Q: The target is a bacterial AMP-dependent synthetase/ligase domain-containing protein: MPLPGVTPFPPEFAARYRARGYWEDRPLIAHFLDVFDAYADRVAVVDDEGSYTYAQLAAASERVALNLLDLGLRPADRVVVQLPNTRRFASLYFALQRIGAIPIMALPSHRYRELRQFTGLSGAVAAAAPARTKDADFGELHRRVRADHPHLRLSILQGGHPGPAEGCISLEALHEREPSGHTAADLERIVRL

The starting minibinder is: SDLVVLLFPIPDDDDDEEKRRYFVIFHFVNGKGFYMFYVIVFKKDIKEVIDDGRDLAEELSAS

This is the structural model for those sequences.
């Protein structure tokens, strides 16, 4: 079943990929959960600070997913994502997939104008970015976008203040906080939807 | 266009890099909406499948 708000994929492109043996009809997250289990001890992601095995990625994505549910994210919510390719990006990405949220991927160079456009077009309720780069303060950029689009209620900031406070939480805090309002069974129900 | 491609490896049972498969996940946005789809390919096919996905994103934007 296609996700709400996702444009249906044209049959002719699907047929081209099927003819080459590429196309997968399963939801992405269902396939990834099988990979997490089958290759638990293998390295999945490496970044400058360390690595995740598939077991570690699964556990991190579960914790982040449960914390996102506690913060009020729900299936079909859109989240603008603009993060460097680190372990915590990977676990956030799969956490979004596990709660049935829809990542709206932005380029690293995108700033206020693009973020405003993507947030408005998608109706995104959250945005994830580095808290600060050499040329930008994304906490400030998200506050500016929120002034235009008040439905943007959560900023997830890599390297930001832990929070949650005033609509912000750090990406690190999402990985460290103890979730309390939801369980793994809730995630399993969402994935079956 | 605003095409983002994500790559995630799938280990090979025999640890053979040439038989390693990858999730290739496409995200893009155009005036008609936003799209996400994925394929699973061997390492040798990654460049071709990305080029095909870019062409599709352009075709969808043009139609």
């Amino acid at each position: 079943m296609p996700l709400p708000g996702v444009t249906p994929f044209p049959p002719e492109f699907a047929a081209r990929y099927r003819a080459r043996g590429y196309w997968e009809d399963r939801p992405l997250i269902a396939h990834f959960l099988d990979v997490f289990d089958a290759y638990a001890d293998r390295v999945a992601v490496v970044d400058d600070e360390g690595s995740y095995t598939y077991a570690q990625l699964a556990a991190a994505s579960e914790r982040v997913a449960l914390n996102l549910l506690d913060l009020g994210l729900r299936p079909a919510d859109r989240v603008v994502v603009q993060l460097p390719n680190t372990r915590r990006f990977a676990s956030l990405y799969f956490a979004l997939q596990r709660i049935g949220a829809i990542p709206i991927m932005a380029l690293p160079s995108h700033r206020y104008r693009e973020l405003r456009q993507f947030t408005g077009l998608s109706g995104a309720v959250a945005a994830a970015a580095p808290a600060r780069t050499k040329d930008a303060d994304f906490g400030e950029l998200h506050r500016r976008v929120r002034a235009d689009h008040p439905h943007l209620r959560l900023s997830i900031l890599q390297g930001g203040h832990p929070g949650p406070a005033e609509g912000c939480i750090s990406l690190e805090a999402l990985h460290e906080r103890e979730p309390s309002g939801h369980t793994a069974a809730d995630l399993e129900r969402i994935v079956r939807l | 266009s605003d095409l983002v491609v994500l790559l995630f490896p799938i280990p090979d049972d025999d640890d053979d890099e040439e038989k390693r498969r990858y999730f290739v996940i496409f995200h893009f946005v155009n005036g008609k909406g936003f799209y996400m789809f994925y394929v699973i390919v061997f390492k040798k096919d990654i460049k071709e499948v990305i080029d095909d996905g870019r062409d599709l994103a352009e075709e969808l934007s043009a139609s």

A: All structures and binding outcomes here are computed predictions, not measurements.

Q: How does the binder mutant F8L/D13S/M36Q compare with the start in affinity?

A: It is predicted to fall short. In strand 1, the smaller L8 keeps target F32 and F94 but loses Y93. Loop residue 13 gives up its hydrogen bond to target Y39, while residue 36 in strand 3 still only grazes the target. Either loss could contribute.

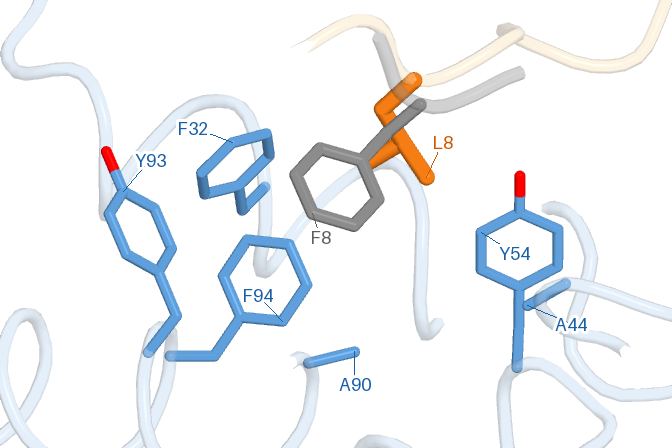
F8L beside target F32, Y93 and F94, with the old side chain gray, the new one orange and target residues blue. In every panel, a dashed line is a polar contact in that particular model; some don't hold up in repeat predictions, and the text doesn't count them.

Q: Is binding lower or higher after H27Y?

A: Lower, by prediction. At this strand 2 position, both rings hydrogen-bond to target Y93 and rest against P103 and M105, so the contacts don't explain the drop.

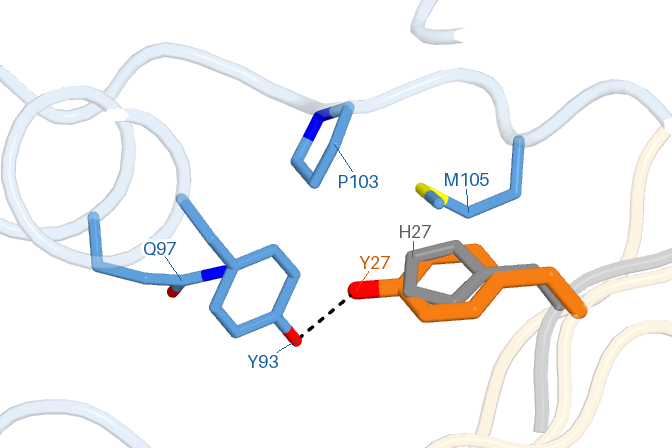
H27Y beside target Y93, P103 and M105.

Q: Might I25V/F34P bind more poorly?

A: No, it is expected to bind better, and becomes the running best. In strand 2, V25 keeps target L28 but loses Y93. In strand 3, P34 retains target I104, adds I102 and gains further hydrogen bonding to T7. Proline's rigid ring may favor this backbone shape, though neither swap is tested alone.

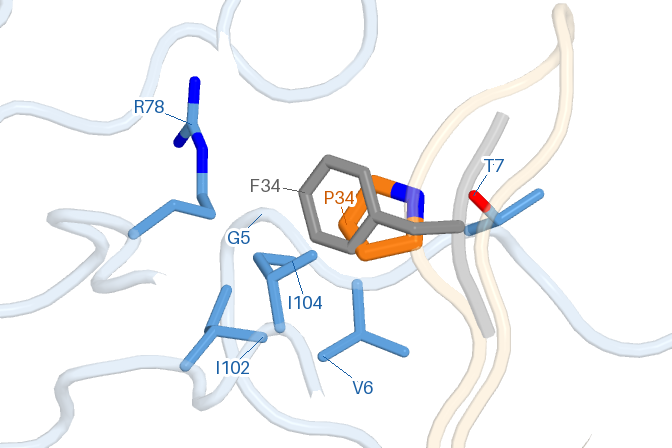
F34P beside target T7, I102 and I104.

Q: Is G33H/M36Y worth synthesizing for tighter binding?

A: No, its predicted binding is far worse. Loop residue H33 lies against target T7, which glycine only brushed. Y36 trades target L3 for L28 and hydrogen-bonds to Q97. Elsewhere, contacts with target I104, M105 and F118 are lost, suggesting that the added bulk shifts the binder's sheet.

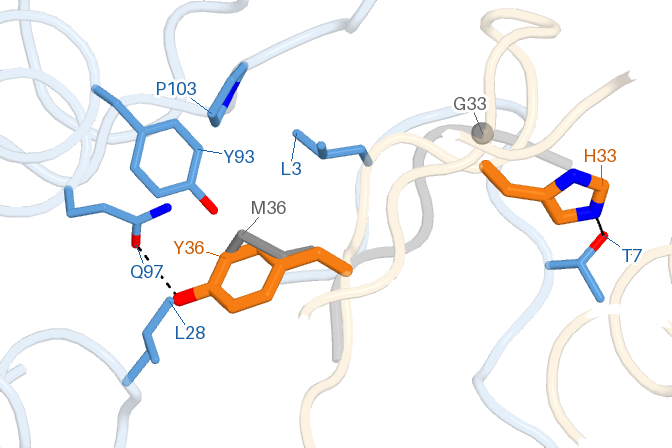
G33H and M36Y near target T7, L28 and Q97.

Q: Does E48D bind more tightly than the running best?

A: No, less tightly in the prediction. On the binder's helix, E48 skims target Y22, whereas the shorter aspartate has no lasting contact. Distant contacts with target I104 and F118 also go, so the small local change is an incomplete explanation.

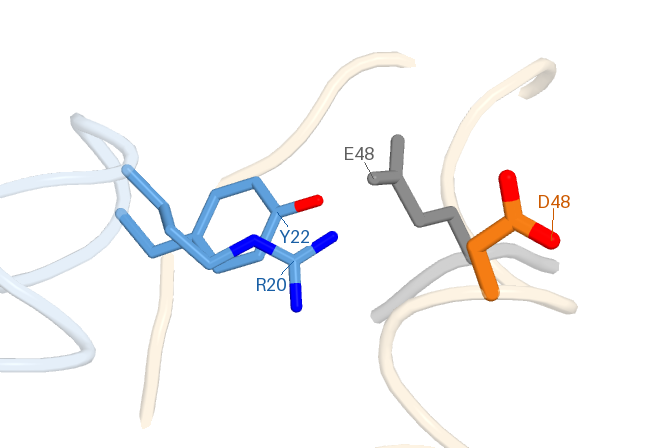
E48D near target R20 and Y22.

Q: How does D2E compare with the running best?

A: Their predicted affinities match closely, and D2 stays. This loop residue's contact with target L107 loosens, and neither acidic side chain is a natural partner for leucine.

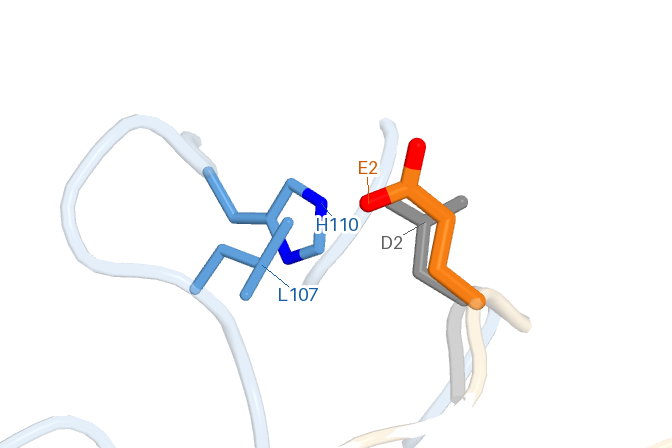
D2E near target L107 and H110.

Q: Does V41F/E48R lower or raise binding?

A: It lowers predicted binding. In strand 3, F41 meets target Y22 as valine did, finding no new partner for its larger ring. R48 loses glutamate's light touch on that tyrosine, and binder E59 leaves target F13. The swaps' effects can't be separated.

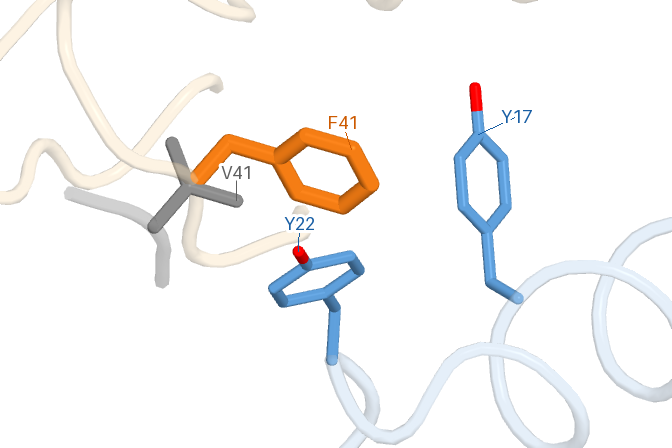
V41F beside target Y17 and Y22.

Q: Might F23Y weaken binding?

A: No, similar binding is expected, and F23 stays. This strand 2 ring still sits against target L28, H31 and F32, but loses V35. The added hydroxyl finds no hydrogen bond in this largely nonpolar patch.

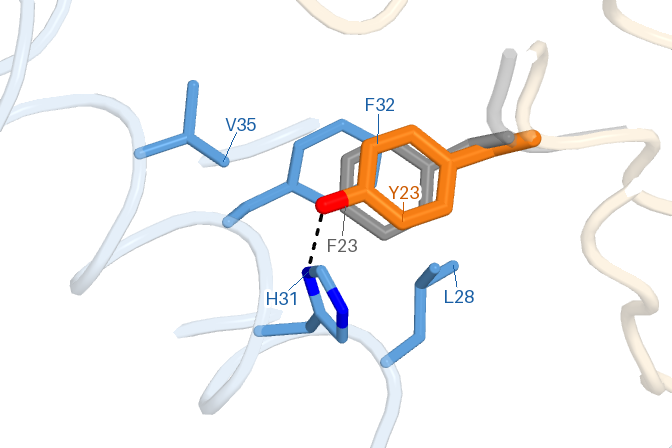
F23Y beside target L28, H31, F32 and V35.

Q: Is M36Q alone worth making if I want tighter binding?

A: Likely so: it is predicted to bind better and becomes the running best. Methionine rested against target L3 and Q97, while glutamine hydrogen-bonds to Q97. A slim polar side chain seems to suit this spot, since tyrosine also made that bond, but in a far worse mutant. The earlier loss involving M36Q probably reflects its companion swaps or the different background.

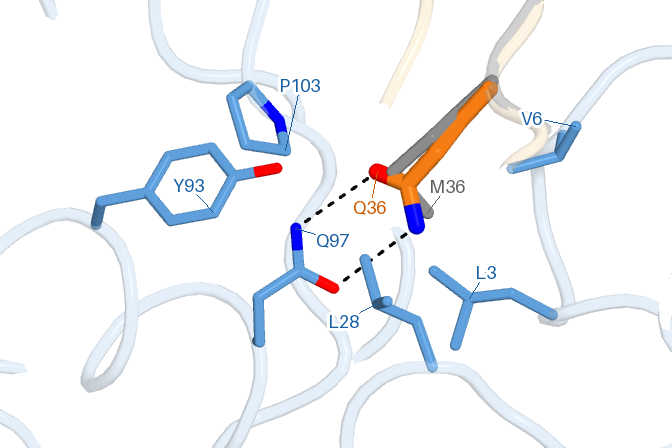
M36Q near target L3, V6 and Q97.

Q: Does D12S/V29L/Y38H bind more tightly?

A: No, less tightly as modelled. Loop residue S12 preserves the backbone hydrogen bond to target R42. In strand 2, L29 exchanges target I104, L121 and S122 for F118. In strand 3, H38 keeps target L28 but loses E24 and the hydrogen bond to the R26 backbone. Either of these last two swaps could be costly.

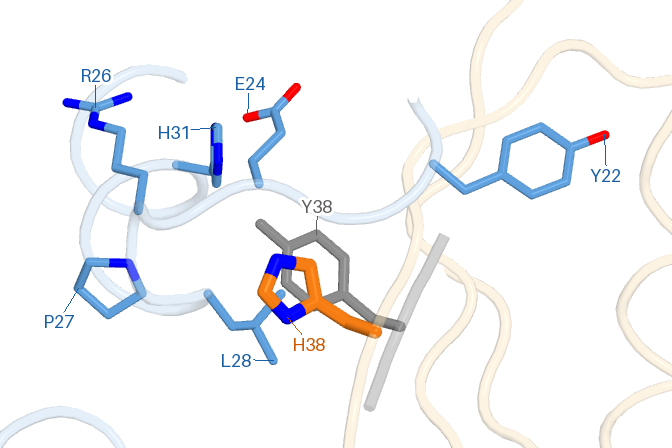
Y38H near target E24, R26 and L28.

Q: How does L6R/E48R measure up to the running best?

A: Its computed affinity falls short. In strand 1, L6 touched target F89, Y93 and M105, whereas arginine keeps only F89. Placing a charge in that hydrophobic patch plausibly outweighs the new hydrogen bond from R48 to target Y22.

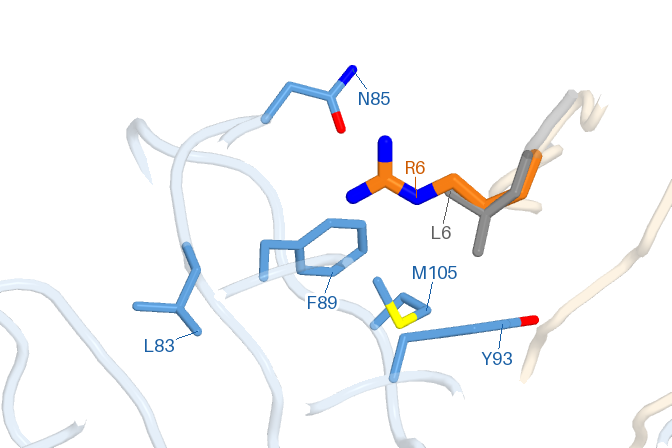
L6R beside target F89, Y93 and M105.

Q: Is binding lower or higher after D12S/D13E/G53M?

A: Higher, by prediction, making this the running best. On the helix, G53 offered only a backbone hydrogen bond to target Y22, while methionine nestles against target F9, F13 and Y17. S12 keeps the bond to target R42, and E13 loses the one to target Y39. Binder I40 also gains a backbone pairing with target Y22. Filling the aromatic patch is the likeliest benefit, though no mutant isolates it.

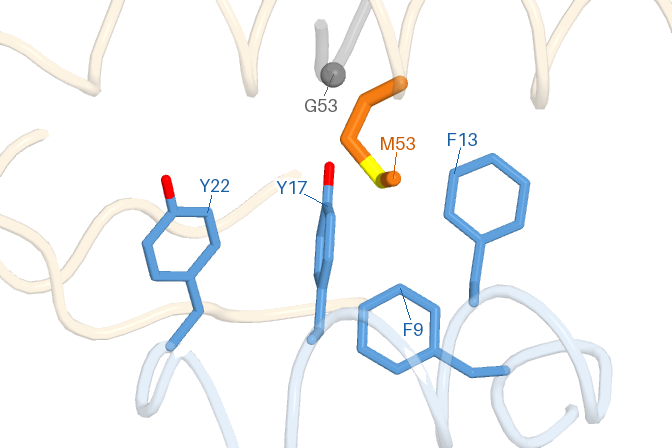
G53M among target F9, F13, Y17 and Y22.

Q: Might D2F/V39A bind more poorly?

A: No, binding is expected to be similar, and neither swap is kept. F2 reaches target L107, H110 and F118, where aspartate only grazed L107. In strand 3, the smaller A39 keeps target Y17 but loses Y22. The changes may cancel, or both may matter little.

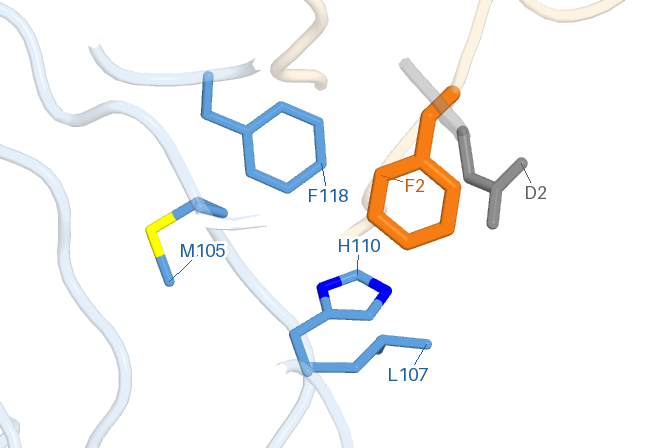
D2F near target L107, H110 and F118.

Q: Would F8Q/F23V be worth synthesizing for affinity?

A: No, it is predicted to bind worse. Q8 hydrogen-bonds to target Y54 and the A44 backbone but loses Y93 and F94. V23 keeps target F32 while losing L28, H31 and V35. The polar bonds apparently cannot replace the broad packing of the aromatic rings.

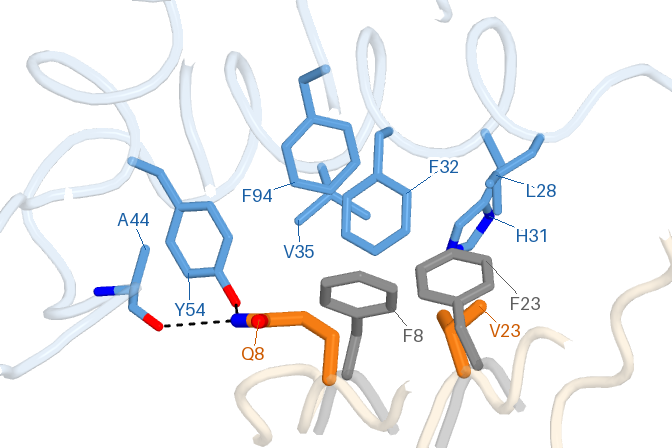
F8Q and F23V near target L28, F32, A44, Y54 and F94.

Q: Does E48Q/D52K bind more tightly than the running best?

A: No, weaker binding is predicted. In the running best, E48 forms a salt bridge with target R20 and a hydrogen bond to Y22, and glutamine holds neither. Its helix neighbor D52 touches target F13 and hydrogen-bonds to Y17, whereas lysine scarcely reaches Y17. Making this face more positive probably suits target R20 poorly.

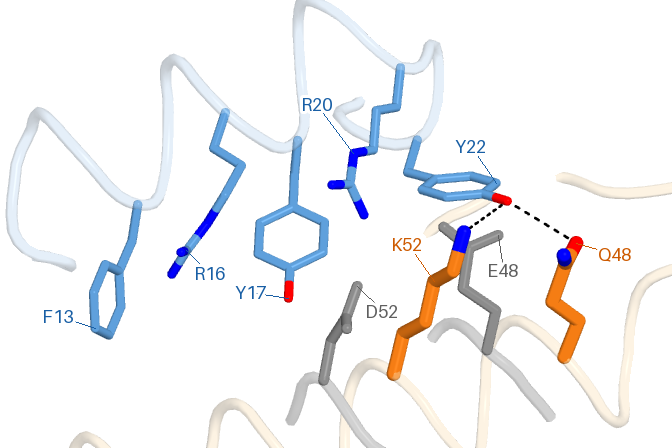
E48Q and D52K near target F13, Y17, R20 and Y22.

Q: How does Y38H/V39A compare in affinity?

A: It closely matches the running best in the prediction and is not kept. H38 retains target W23 and L28 but loses hydrogen bonds to H31 and the E24 and R26 backbones. A39 again loses target Y22. Those contacts seem dispensable here, which casts suspicion on V29L in the earlier Y38H mutant, although the background differs.

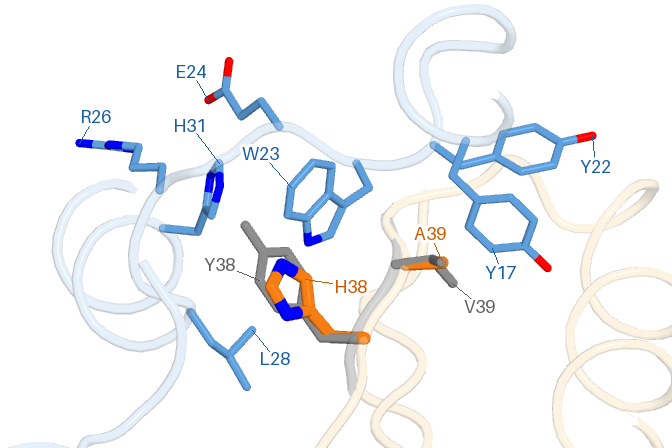
Y38H and V39A near target Y17, Y22, W23, L28 and H31.

Q: Which design is best overall?

A: The one carrying D12S, D13E, I25V, F34P, M36Q and G53M, predicted to bind far better than the start, with a confidently modelled interface: SDLVVLLFPIPSEDDDEEKRRYFVVFHFVNGKGPYQFYVIVFKKDIKEVIDDMRDLAEELSAS

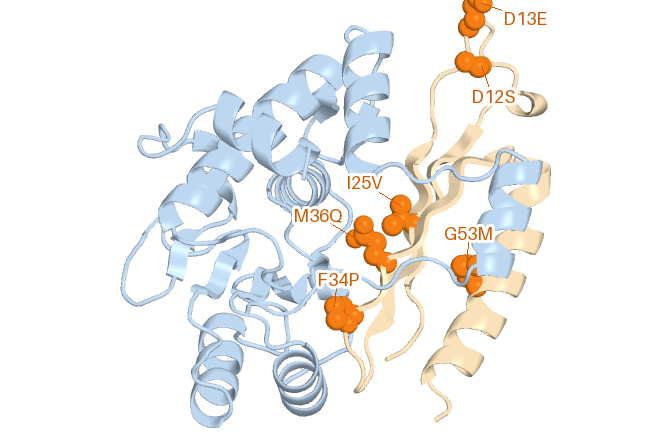
The final complex, with the target pale blue, the binder pale orange and side chains that differ from the start as orange spheres.

Q: What does this target want from a binder?

A: The predictions favor a hydrophobic sheet face: binder L6 against target Y93 and M105, F8 against target F32, Y93 and F94, and an aromatic ring at 23 against target L28, H31 and F32. They prefer histidine to tyrosine at binder position 27, P34 together with V25, and glutamine at 36 to bond with target Q97.

On the helix, they favor glutamate at 48 and probably aspartate at 52, facing target R20, Y22 and Y17. Methionine at 53 appears to suit the aromatic patch of target F9, F13 and Y17.

Binder positions 2, 38 and 39 look tolerant. Judging from combined swaps, the predictions disfavor a charge at 6, removing the rings at 8 and 23, added bulk at 33 and 36 together, and neutral or positive replacements for the acids at 48 and 52.